# A Nanobody Interface with a DUF6176 Family Protein

The starting design is a nanobody that sets all three of its binding loops against a DUF6176 family protein from Halobacteria. Every structure and binding effect described here is predicted; none has been measured.

Target sequence: MVDAILSKRRVDPEKVDQLRDYFDSLDDRQELFERGLDLEEVYTEAAFLQDDGEGPVLYYYIEQSDDFPPELDREDIDDQDLLELSAEHEAVLNEVCLEPARNGDEERNRFETLFFASTIDRRA

Starting nanobody: EVQLQASGGGLVQAGGSLRLSCAASRSILLISSTGWYRQAPGKQRELVASINSVGRIKYPDSVKGRFAISRDNAENTVYLQMNSLKPEDTAVYYCNTRFLSLNSFWGQGTQVTVSS

The two are predicted to dock like this:
């Protein structure tokens, strides 16, 4: 089965261009990013930006295995470029967003999932 | 099912030391960013130490020089060594691990009480 998760974080209005530039940079590193998602058994990740009337908000959508996170061996994660991407991803989002990712109650920013369906077979 | 198990809290006199442990049931700590947080009654949860996927460490000024975070990949455990404890350090301490996908997991809290 798949867990579908939507969450949001408020973005510092002065740093929206920095946020856009970062995500643009991931286009050149998409294969590396996808290898990281594969190791974590995350099937889909998408990010969206919209002003909700009070300022810019980052919306983040993830589809993942319901047995997340998977068991990993050291050999599976001996990819220094991947480890550096992971650290960069967290650091950039923490810098451009108004609230710290882990100092608040992340559940307040997570949406209640009502329904999920997909024609793509994620577990054959 | 993954579980984070935090332990090592207790009652200690001011100036004393405690070592907290955050152990994972799987090797998830190898690719993640792990942090220790604390929450005193009536206050927001705050970061006290973090170690990211490449081993970079951060501390807020309130604990810098007194607290030390470390990671033991062989034991799937992140430690928080707390020295020179003050009554102001009294709180429930939590560990959290976050992945590239931004999913995160919290451990159960462990109470630290520092008496004067």
């Amino acid at each position: 089965m798949v867990d579908a998760i939507l969450s949001k974080r408020r973005v510092d209005p002065e740093k929206v261009d920095q946020l856009r530039d970062y995500f643009d940079s991931l286009d050149d590193r998409q294969e590396l990013f996808e290898r990281g998602l594969d190791l974590e058994e995350v099937y889909t990740e998408a990010a969206f930006l919209q002003d909700d009337g009070e300022g810019p908000v980052l919306y983040y959508y993830i589809e993942q295995s319901d047995d997340f996170p998977p068991e990993l061996d050291r050999e599976d994660i001996d990819d220094q470029d991947l480890l550096e991407l992971s650290a960069e991803h967290e650091a950039v989002l923490n810098e451009v967003c108004l609230e710290p990712a882990r100092n608040g109650d992340e559940e307040r920013n997570r949406f209640e999932t009502l329904f999920f369906a997909s024609t793509i077979d994620r577990r054959a | 099912e993954v579980q984070l198990q935090a332990s090592g809290g207790g009652l200690v006199q001011a100036g004393g030391s405690l070592r907290l442990s955050c152990a994972a049931s799987r090797s998830i700590l190898l690719i993640s960013s792990t942090g220790w947080y604390r929450q005193a009654p009536g206050k927001q949860r705050e970061l006290v130490a973090s170690i990211n996927s490449v081993g970079r460490i951060k501390y807020p000024d309130s604990v810098k020089g007194r607290f030390a975070i470390s990671r033991d990949n062989a034991e799937n455990t992140v430690y928080l060594q707390m020295n020179s404890l003050k009554p102001e350090d009294t709180a429930v301490y939590y560990c959290n691990t976050r992945f590239l996908s931004l999913n995160s997991f919290w451990g159960q809290g462990t109470q630290v009480t520092v008496s004067s």

Numbering is sequential along each chain and follows no antibody scheme. CDR1 lies along the target loop from Pro69 to Ile77, and CDR2 meets the target helix bearing Leu83 and Ala87. CDR3 reaches among the target's helices and strands, while binder Ser33, Tyr37, Asn96 and Trp106 gather around target Arg102. Each round modifies the best design so far, called the current lead.

## CDR3 and the CDR1 loop

Round 1 combines p.Leu100Ile and p.Asn103Ile. Binder Leu100 rests against target Phe33, Gly36, Ser86 and His89, and Asn103 hydrogen-bonds to target Gln64. The computed reading is a probable loss in affinity. No reliable pose emerges to show which substitution is responsible, and the starting design is kept.

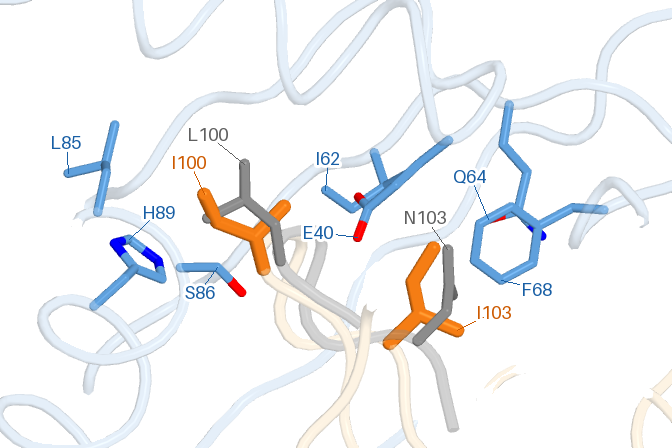
Substitutions p.Leu100Ile and p.Asn103Ile near target Glu40, Gln64 and His89, with old side chains gray, new ones orange and target residues blue. Dashes in these pictures mark polar contacts in a single prediction; some don't hold up in repeat predictions, and the text doesn't count them.

Round 2 makes p.Leu30Ala in CDR1, where leucine touches target Ile77. The predicted effect on binding is neutral, and the lead is unchanged. Alanine still reaches Ile77, which suggests that the longer side chain adds little here.

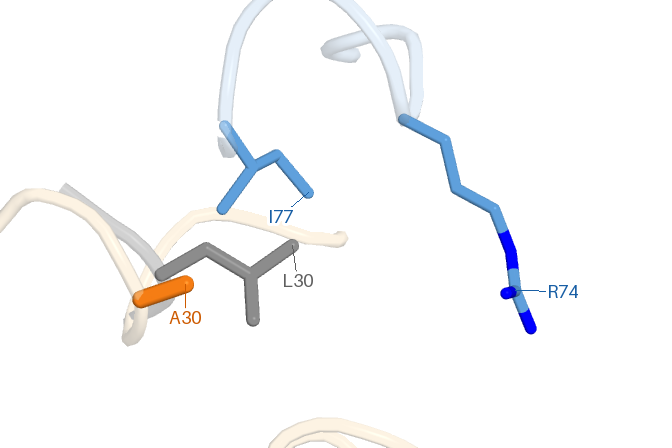
Substitution p.Leu30Ala beside target Arg74 and Ile77.

Round 3 makes p.Asn103Gln, lengthening the amide side chain that meets target Gln64 and Phe68. The mutant is predicted to be affinity-enhancing and becomes the current lead. Glutamine keeps the Phe68 contact without the Gln64 hydrogen bond, while binder Ser53 and Trp106 gain packing against target Leu83 and Gly104, respectively. The benefit may come from a resettling of the wider interface.

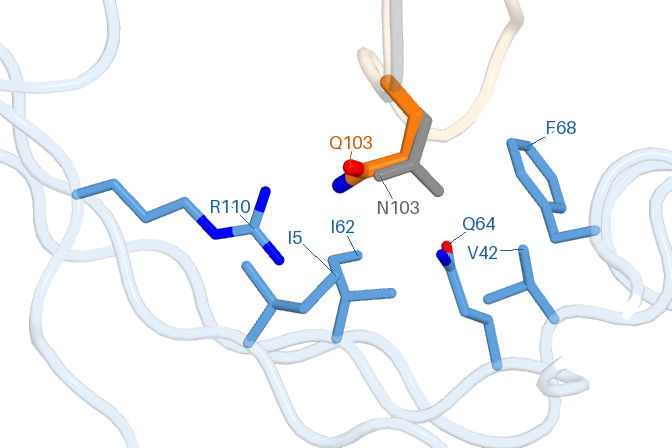
Substitution p.Asn103Gln among target Ile62, Gln64 and Phe68.

## The target's helices and Arg102

Round 4 pairs p.Ser33His in CDR1 with p.Ser53Asn in CDR2. Ser33 hydrogen-bonds to target Glu90 and Arg102, and Ser53 to the target backbone at Leu83 and Ala87. Taken together, the substitutions are predicted to disfavor binding strongly and are dropped. The nanobody has no dependable placement, perhaps because one larger side chain disrupts a close polar fit.

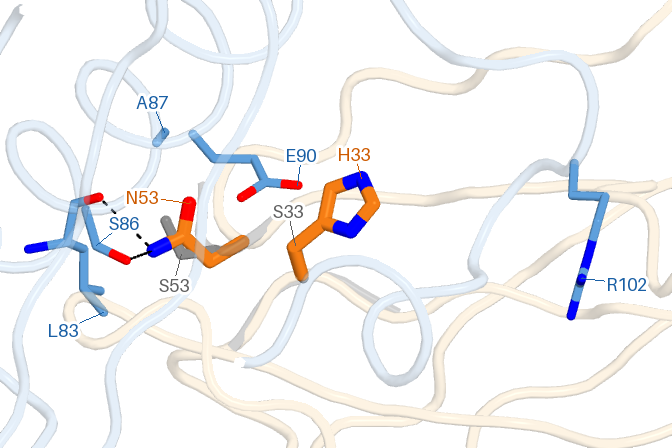
Substitutions p.Ser53Asn and p.Ser33His near target Leu83, Ala87, Glu90 and Arg102.

Round 5 joins p.Ser33Ile to p.Leu100Ile, replacing the serine bonded to target Glu90 and Arg102 and the leucine beside target Phe33 and His89. The expected result is a much worse binder, which is discarded. Its pose is uncertain. Isoleucine lacks serine's hydroxyl and branches nearer the backbone than leucine, and either difference could matter.

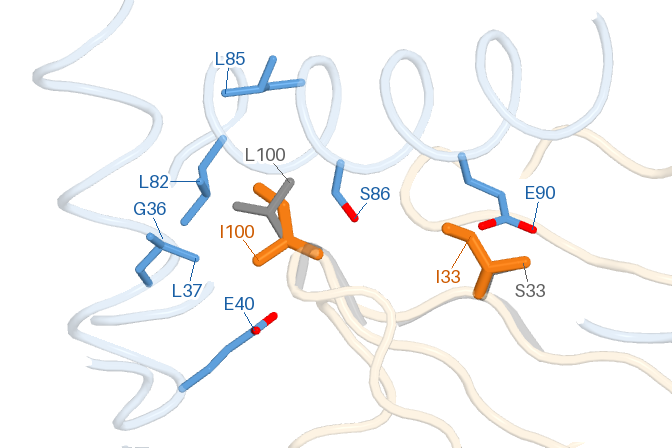
Substitutions p.Leu100Ile and p.Ser33Ile near target Gly36, Glu40, Ser86 and Glu90.

Round 6 introduces p.Val54Tyr and p.Thr97Tyr. Val54 in CDR2 lies against target Leu83 and Glu84, while Thr97 in CDR3 only grazes target Arg102. Compared with the current lead, the pair produces far looser predicted binding and is rejected. No clear pose forms; crowding by either new ring is a possible cause.

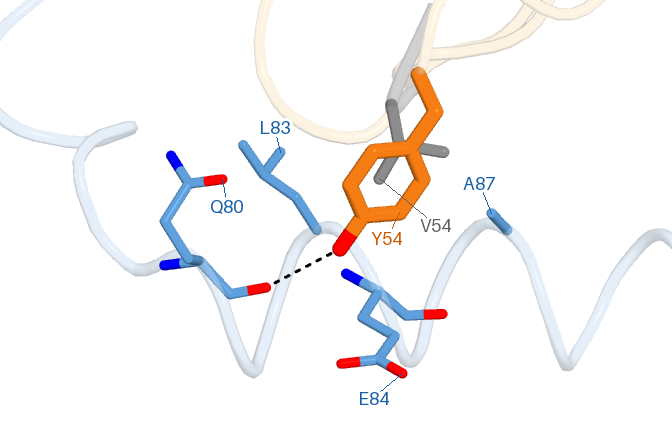
Substitution p.Val54Tyr beside target Gln80, Leu83, Glu84 and Ala87.

Round 7 makes p.Arg98Gly in CDR3. The arginine contacts target Glu90 and Arg102, with its positive charge near those of target Arg9 and Arg102. The prediction reads as a loss in affinity, so arginine stays. Glycine scarcely reaches Arg102, and binder Phe99 loses target Phe68 and Pro69. In this setting, lost packing or added flexibility seems to outweigh any relief from repulsion.

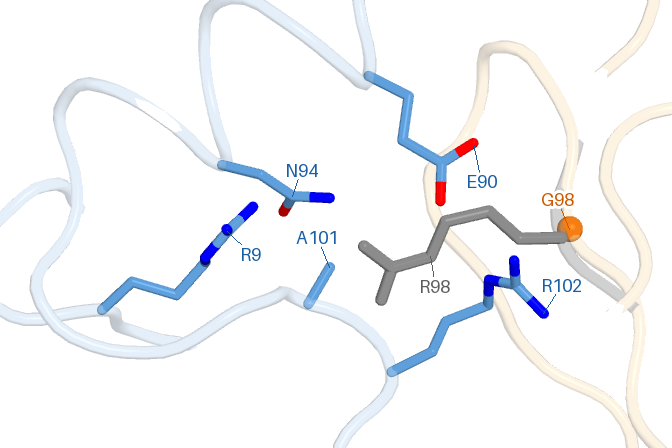
Substitution p.Arg98Gly near target Arg9, Glu90 and Arg102.

Round 8 combines p.Ser53Leu and p.Leu100Arg. Ser53 bonds to the target backbone at Leu83 and Ala87, and Leu100 sits among target Phe33, Gly36, Leu85, Ser86 and His89. The modelled effect on binding is strongly positive, and both substitutions are carried forward.

Leu53 lies against target Leu83 and Ser86. Arg100 preserves most of the old packing and adds hydrogen bonds to target Ser86 and the backbone of target Phe33. A long aliphatic stem with a polar tip plausibly suits this partly polar site, although the credit cannot be divided between the substitutions.

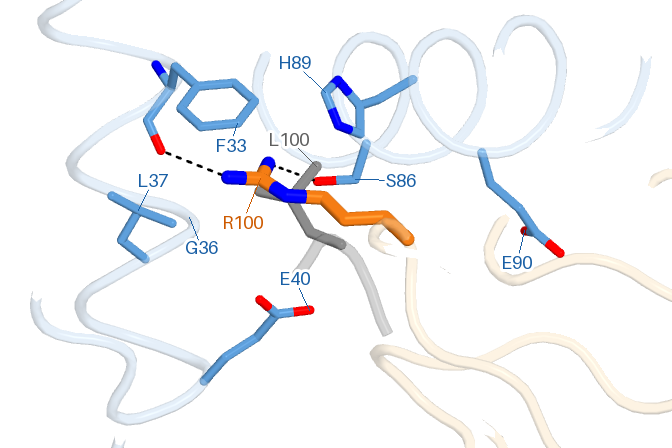
Substitution p.Leu100Arg among target Phe33, Gly36, Glu40, Ser86 and His89.

## The CDR1 edge and the helical face

Round 9 pairs p.Ser27Asp with p.Leu53Trp. Ser27 in CDR1 hydrogen-bonds to target Glu71 and Leu72, and Leu53 touches target Leu83 and Ser86. The prediction classifies the mutant as strongly affinity-reducing, and it is dropped. Trp53 extends to target Ala87 and Glu90, but Asp27 hardly meets the target loop, and binder Arg26 loses its salt bridge to target Asp67. The acidic loop may repel aspartate.

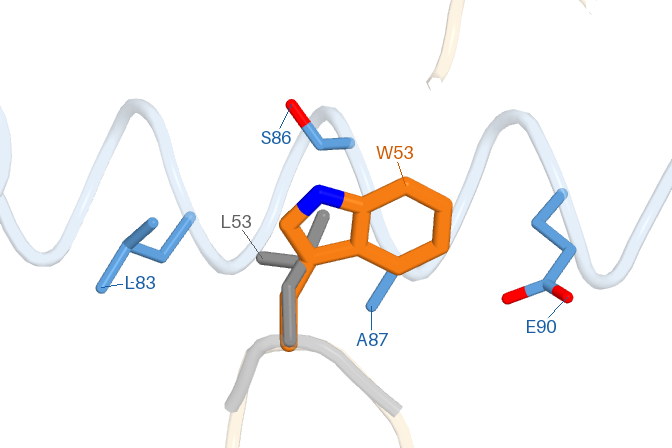
Substitution p.Leu53Trp against target Leu83, Ser86, Ala87 and Glu90.

Round 10 makes p.Leu30His and p.Arg100Asn. Leu30 now runs along target Leu72 and Arg74 through Ile77, while Arg100 links target Phe33 and Ser86. As a pair, these appear to disfavor predicted binding greatly, and neither is kept. The pose is unresolved. Asparagine may be too short for its site, or histidine too polar for its own.

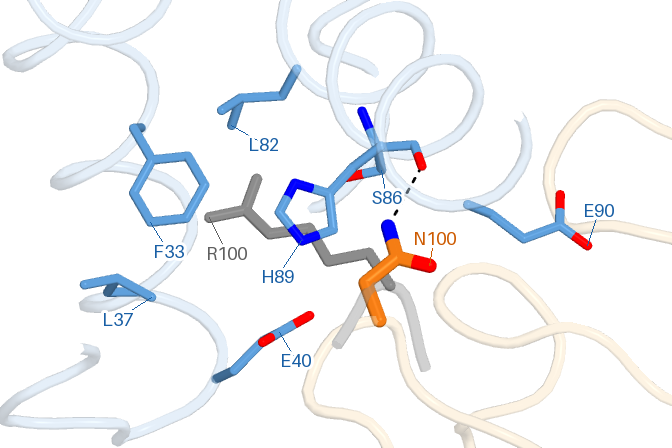
Substitution p.Arg100Asn near target Phe33, Glu40, Ser86 and His89.

Round 11 makes p.Arg100Tyr alone, replacing the arginine between target Phe33, Gly36, Ser86 and His89. The variant is computed to be a far worse binder and is set aside. It has no trustworthy pose. Since both leucine and arginine can occupy this site, the rigid, broad ring is a likely obstacle.

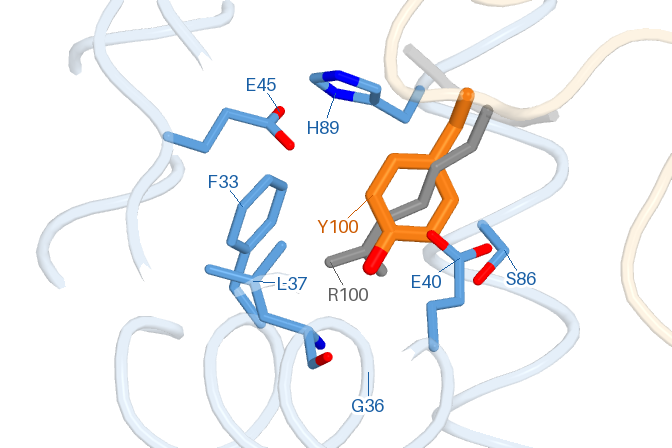
Substitution p.Arg100Tyr near target Phe33, Gly36, Glu45 and His89.

Round 12 joins p.Ser33Asp to p.Asn52Ile. Ser33 hydrogen-bonds to target Glu90, and Asn52 in CDR2 brushes target Ala87. Relative to the current lead, which stands, modelled binding is much looser. Asp33 forms a salt bridge with target Arg102 and Ile52 meets target Glu90, but the pose shifts and binder Leu30 loses much of its contact with the target loop. The local gains apparently come at the expense of overall fit.

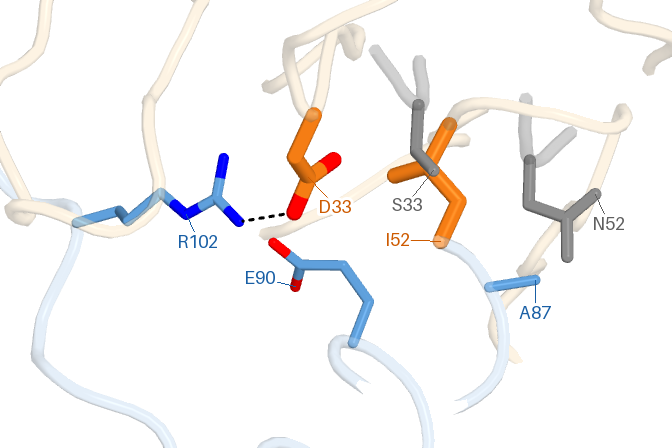
Substitutions p.Ser33Asp and p.Asn52Ile beside target Ala87, Glu90 and Arg102.

## CDR3 against the target's loop and strands

Round 13 makes p.Phe99Val, removing a ring that lies on target Phe68 and Pro69. The computed reading is a large loss in affinity, so phenylalanine stays. Valine retains only Phe68, and some CDR1 contacts also disappear. The broad aromatic face probably covers both target rings as valine cannot.

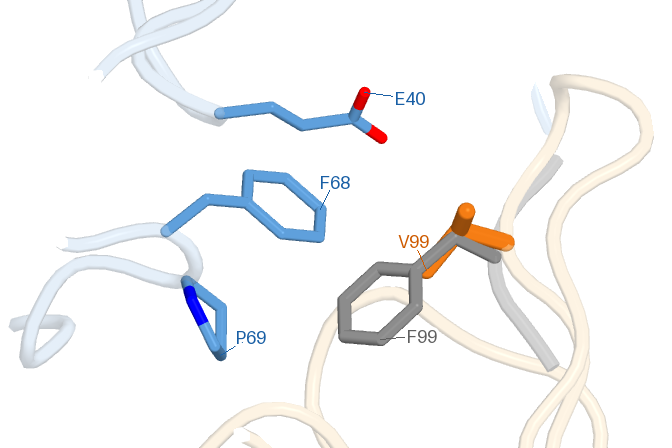
Substitution p.Phe99Val beside target Glu40, Phe68 and Pro69.

Round 14 makes p.Ser101Thr, adding a methyl group to a residue that touches target Tyr60. The predicted effect on binding is strongly negative, and the substitution is rejected. Threonine contacts target Ile62 instead, while binder Ser27 and Leu30 lose contacts with target Leu72. Branching near the backbone may nudge the nanobody, though the local contacts do not explain so large a change.

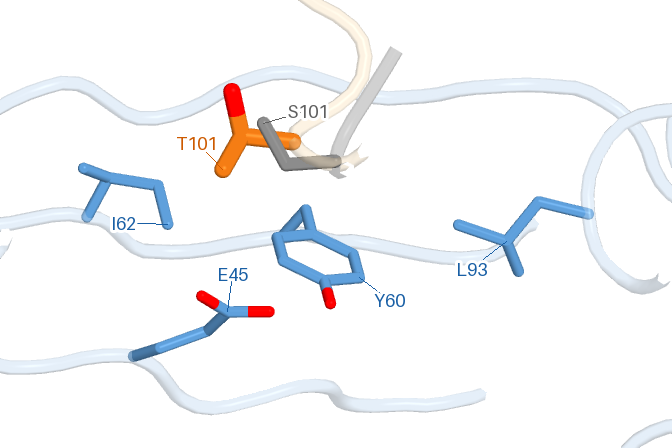
Substitution p.Ser101Thr near target Glu45, Tyr60 and Ile62.

Round 15 combines p.Arg26Asn and p.Leu102Trp. Arg26 in CDR1 forms a salt bridge with target Asp67 and bonds to the backbone there and at Pro69; Leu102 touches target Arg9 and Leu93. The mutant is predicted to be sharply affinity-reducing and is discarded. Asn26 merely rests on target Pro69, while Trp102 spreads over target Ser7 through Arg9, Leu58 and Tyr60. Lost polar bonds, excess bulk or both may be responsible.

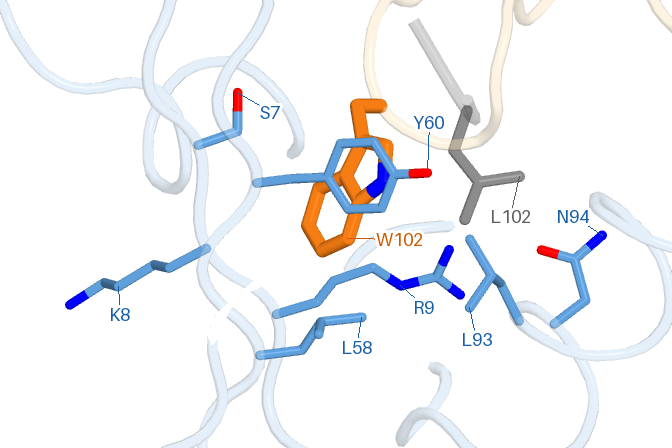
Substitution p.Leu102Trp among target Ser7, Arg9, Leu58, Tyr60 and Leu93.

Round 16 pairs p.Arg98Gly with p.Ser101Asn. Arg98 now only skims target Glu90, Asn94 and Ala101, and binder Ser101 touches target Tyr60. Taken together, the substitutions are predicted to favor binding, and both enter the current lead.

Asn101 hydrogen-bonds to target Glu45 and lies against target Tyr60 and Ile62. Gly98 makes little contact, but binder Ser33 and Asn96 regain bonds to target Arg102. The contrast with round 7 may reflect the new asparagine, or an arginine that has less packing left to lose.

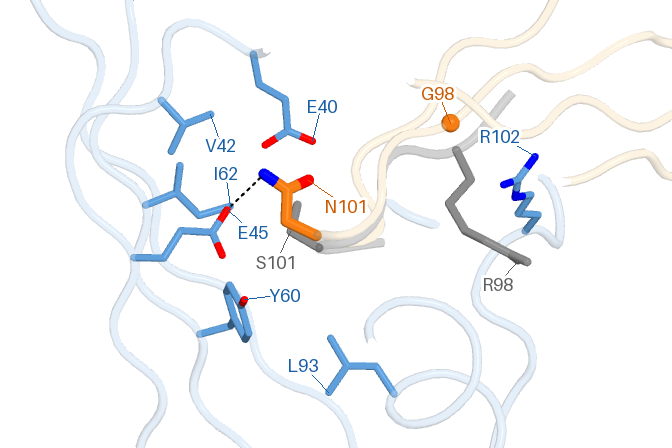
Substitutions p.Ser101Asn and p.Arg98Gly near target Glu45, Tyr60, Ile62 and Arg102.

## Contacts across the three CDRs

Round 17 makes p.Val54Gly and p.Gly98Asp. Val54 covers target Leu83, Glu84 and Ala87, while Gly98 lies just within reach of target Arg102. The expected result is a far worse binder, and the lead holds. Asp98 meets target Arg102, but Gly54 nearly loses the helix, and binder Ser27 loses bonds to the target loop. Lost packing and bonding probably outweigh any new charge attraction.

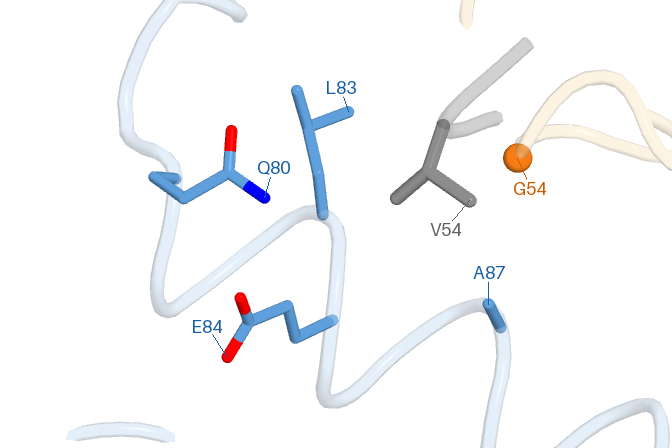
Substitution p.Val54Gly beside target Leu83, Glu84 and Ala87.

Round 18 introduces p.Arg26Glu and p.Ser33Arg. Arg26 pairs with target Asp67, and Ser33 bonds to target Glu90 and Arg102. Against the current lead, the pair gives far looser predicted binding and is dropped. No credible pose results. Repulsion is plausible at either site, with glutamate near target Asp67 and arginine near target Arg102.

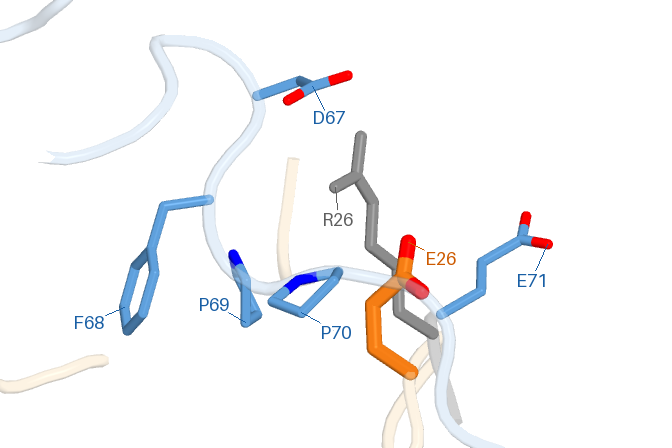
Substitution p.Arg26Glu beside target Asp67, Pro69 and Glu71.

Round 19 restores two starting residues through p.Arg100Leu and p.Gln103Asn. Arg100 now also forms a salt bridge with target Glu40, while Gln103 touches target Ile62 and Phe68 and bonds to target Gln64. The prediction points to a large loss in affinity, and neither is kept. The pose is uncertain even though both residues fit the starting design, which suggests that their fit depends on the other substitutions.

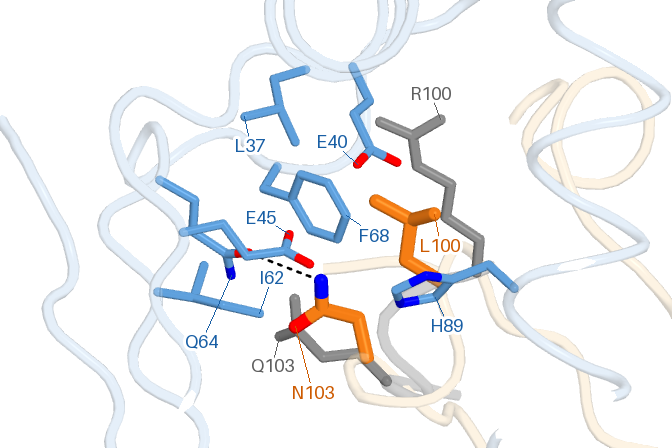
Substitutions p.Arg100Leu and p.Gln103Asn near target Glu40, Ile62, Gln64 and Phe68.

## The whole interface

The best design is the lead from round 16, carrying p.Ser53Leu, p.Arg98Gly, p.Leu100Arg, p.Ser101Asn and p.Asn103Gln. Its interface is modelled with confidence, and its predicted binding is far better than that of the starting design.

Final nanobody: EVQLQASGGGLVQAGGSLRLSCAASRSILLISSTGWYRQAPGKQRELVASINLVGRIKYPDSVKGRFAISRDNAENTVYLQMNSLKPEDTAVYYCNTGFRNLQSFWGQGTQVTVSS

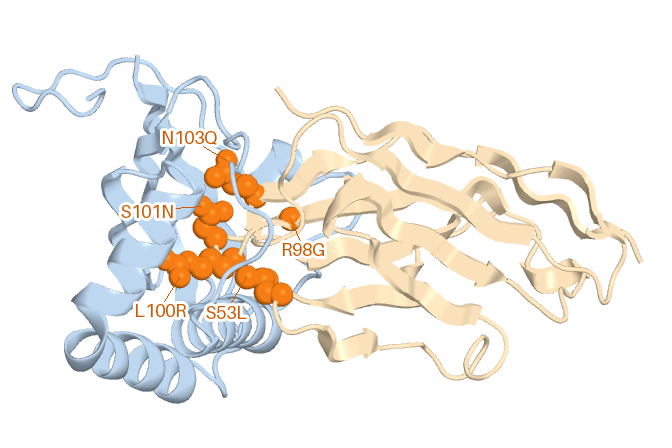
The final complex, with the target pale blue, the binder pale orange and side chains that differ from the start as orange spheres.

The predictions favor a CDR3 that combines packing with hydrogen bonding. Arginine at 100 reaches target Phe33, Glu40 and Ser86, asparagine at 101 meets target Glu45, and glutamine at 103 lies by target Gln64 and Phe68. An aromatic ring at 99 covers target Phe68 and Pro69. Of the adopted substitutions, only p.Asn103Gln shows its benefit in isolation, and the value of glycine at 98 depends on context.

Elsewhere, the favored designs have arginine at 26 for target Asp67, serine at 27 for the target loop's backbone, and serine at 33 between target Glu90 and Arg102. Medium-sized aliphatic side chains occupy 53, 54 and 102. These preferences are less certain because they rest on paired substitutions. Binder Tyr37, Asn96 and Trp106 also hold target Arg102, but are never varied.

The predictions argue most directly against valine at 99, tyrosine at 100 and threonine at 101, and more tentatively against replacing binder Ser33 or putting large rings at 53, 54 or 102. Added local contact repeatedly fails to pay when CDR1 loses contacts with the target loop, so the favored binder engages the helices and strands while keeping that edge in place.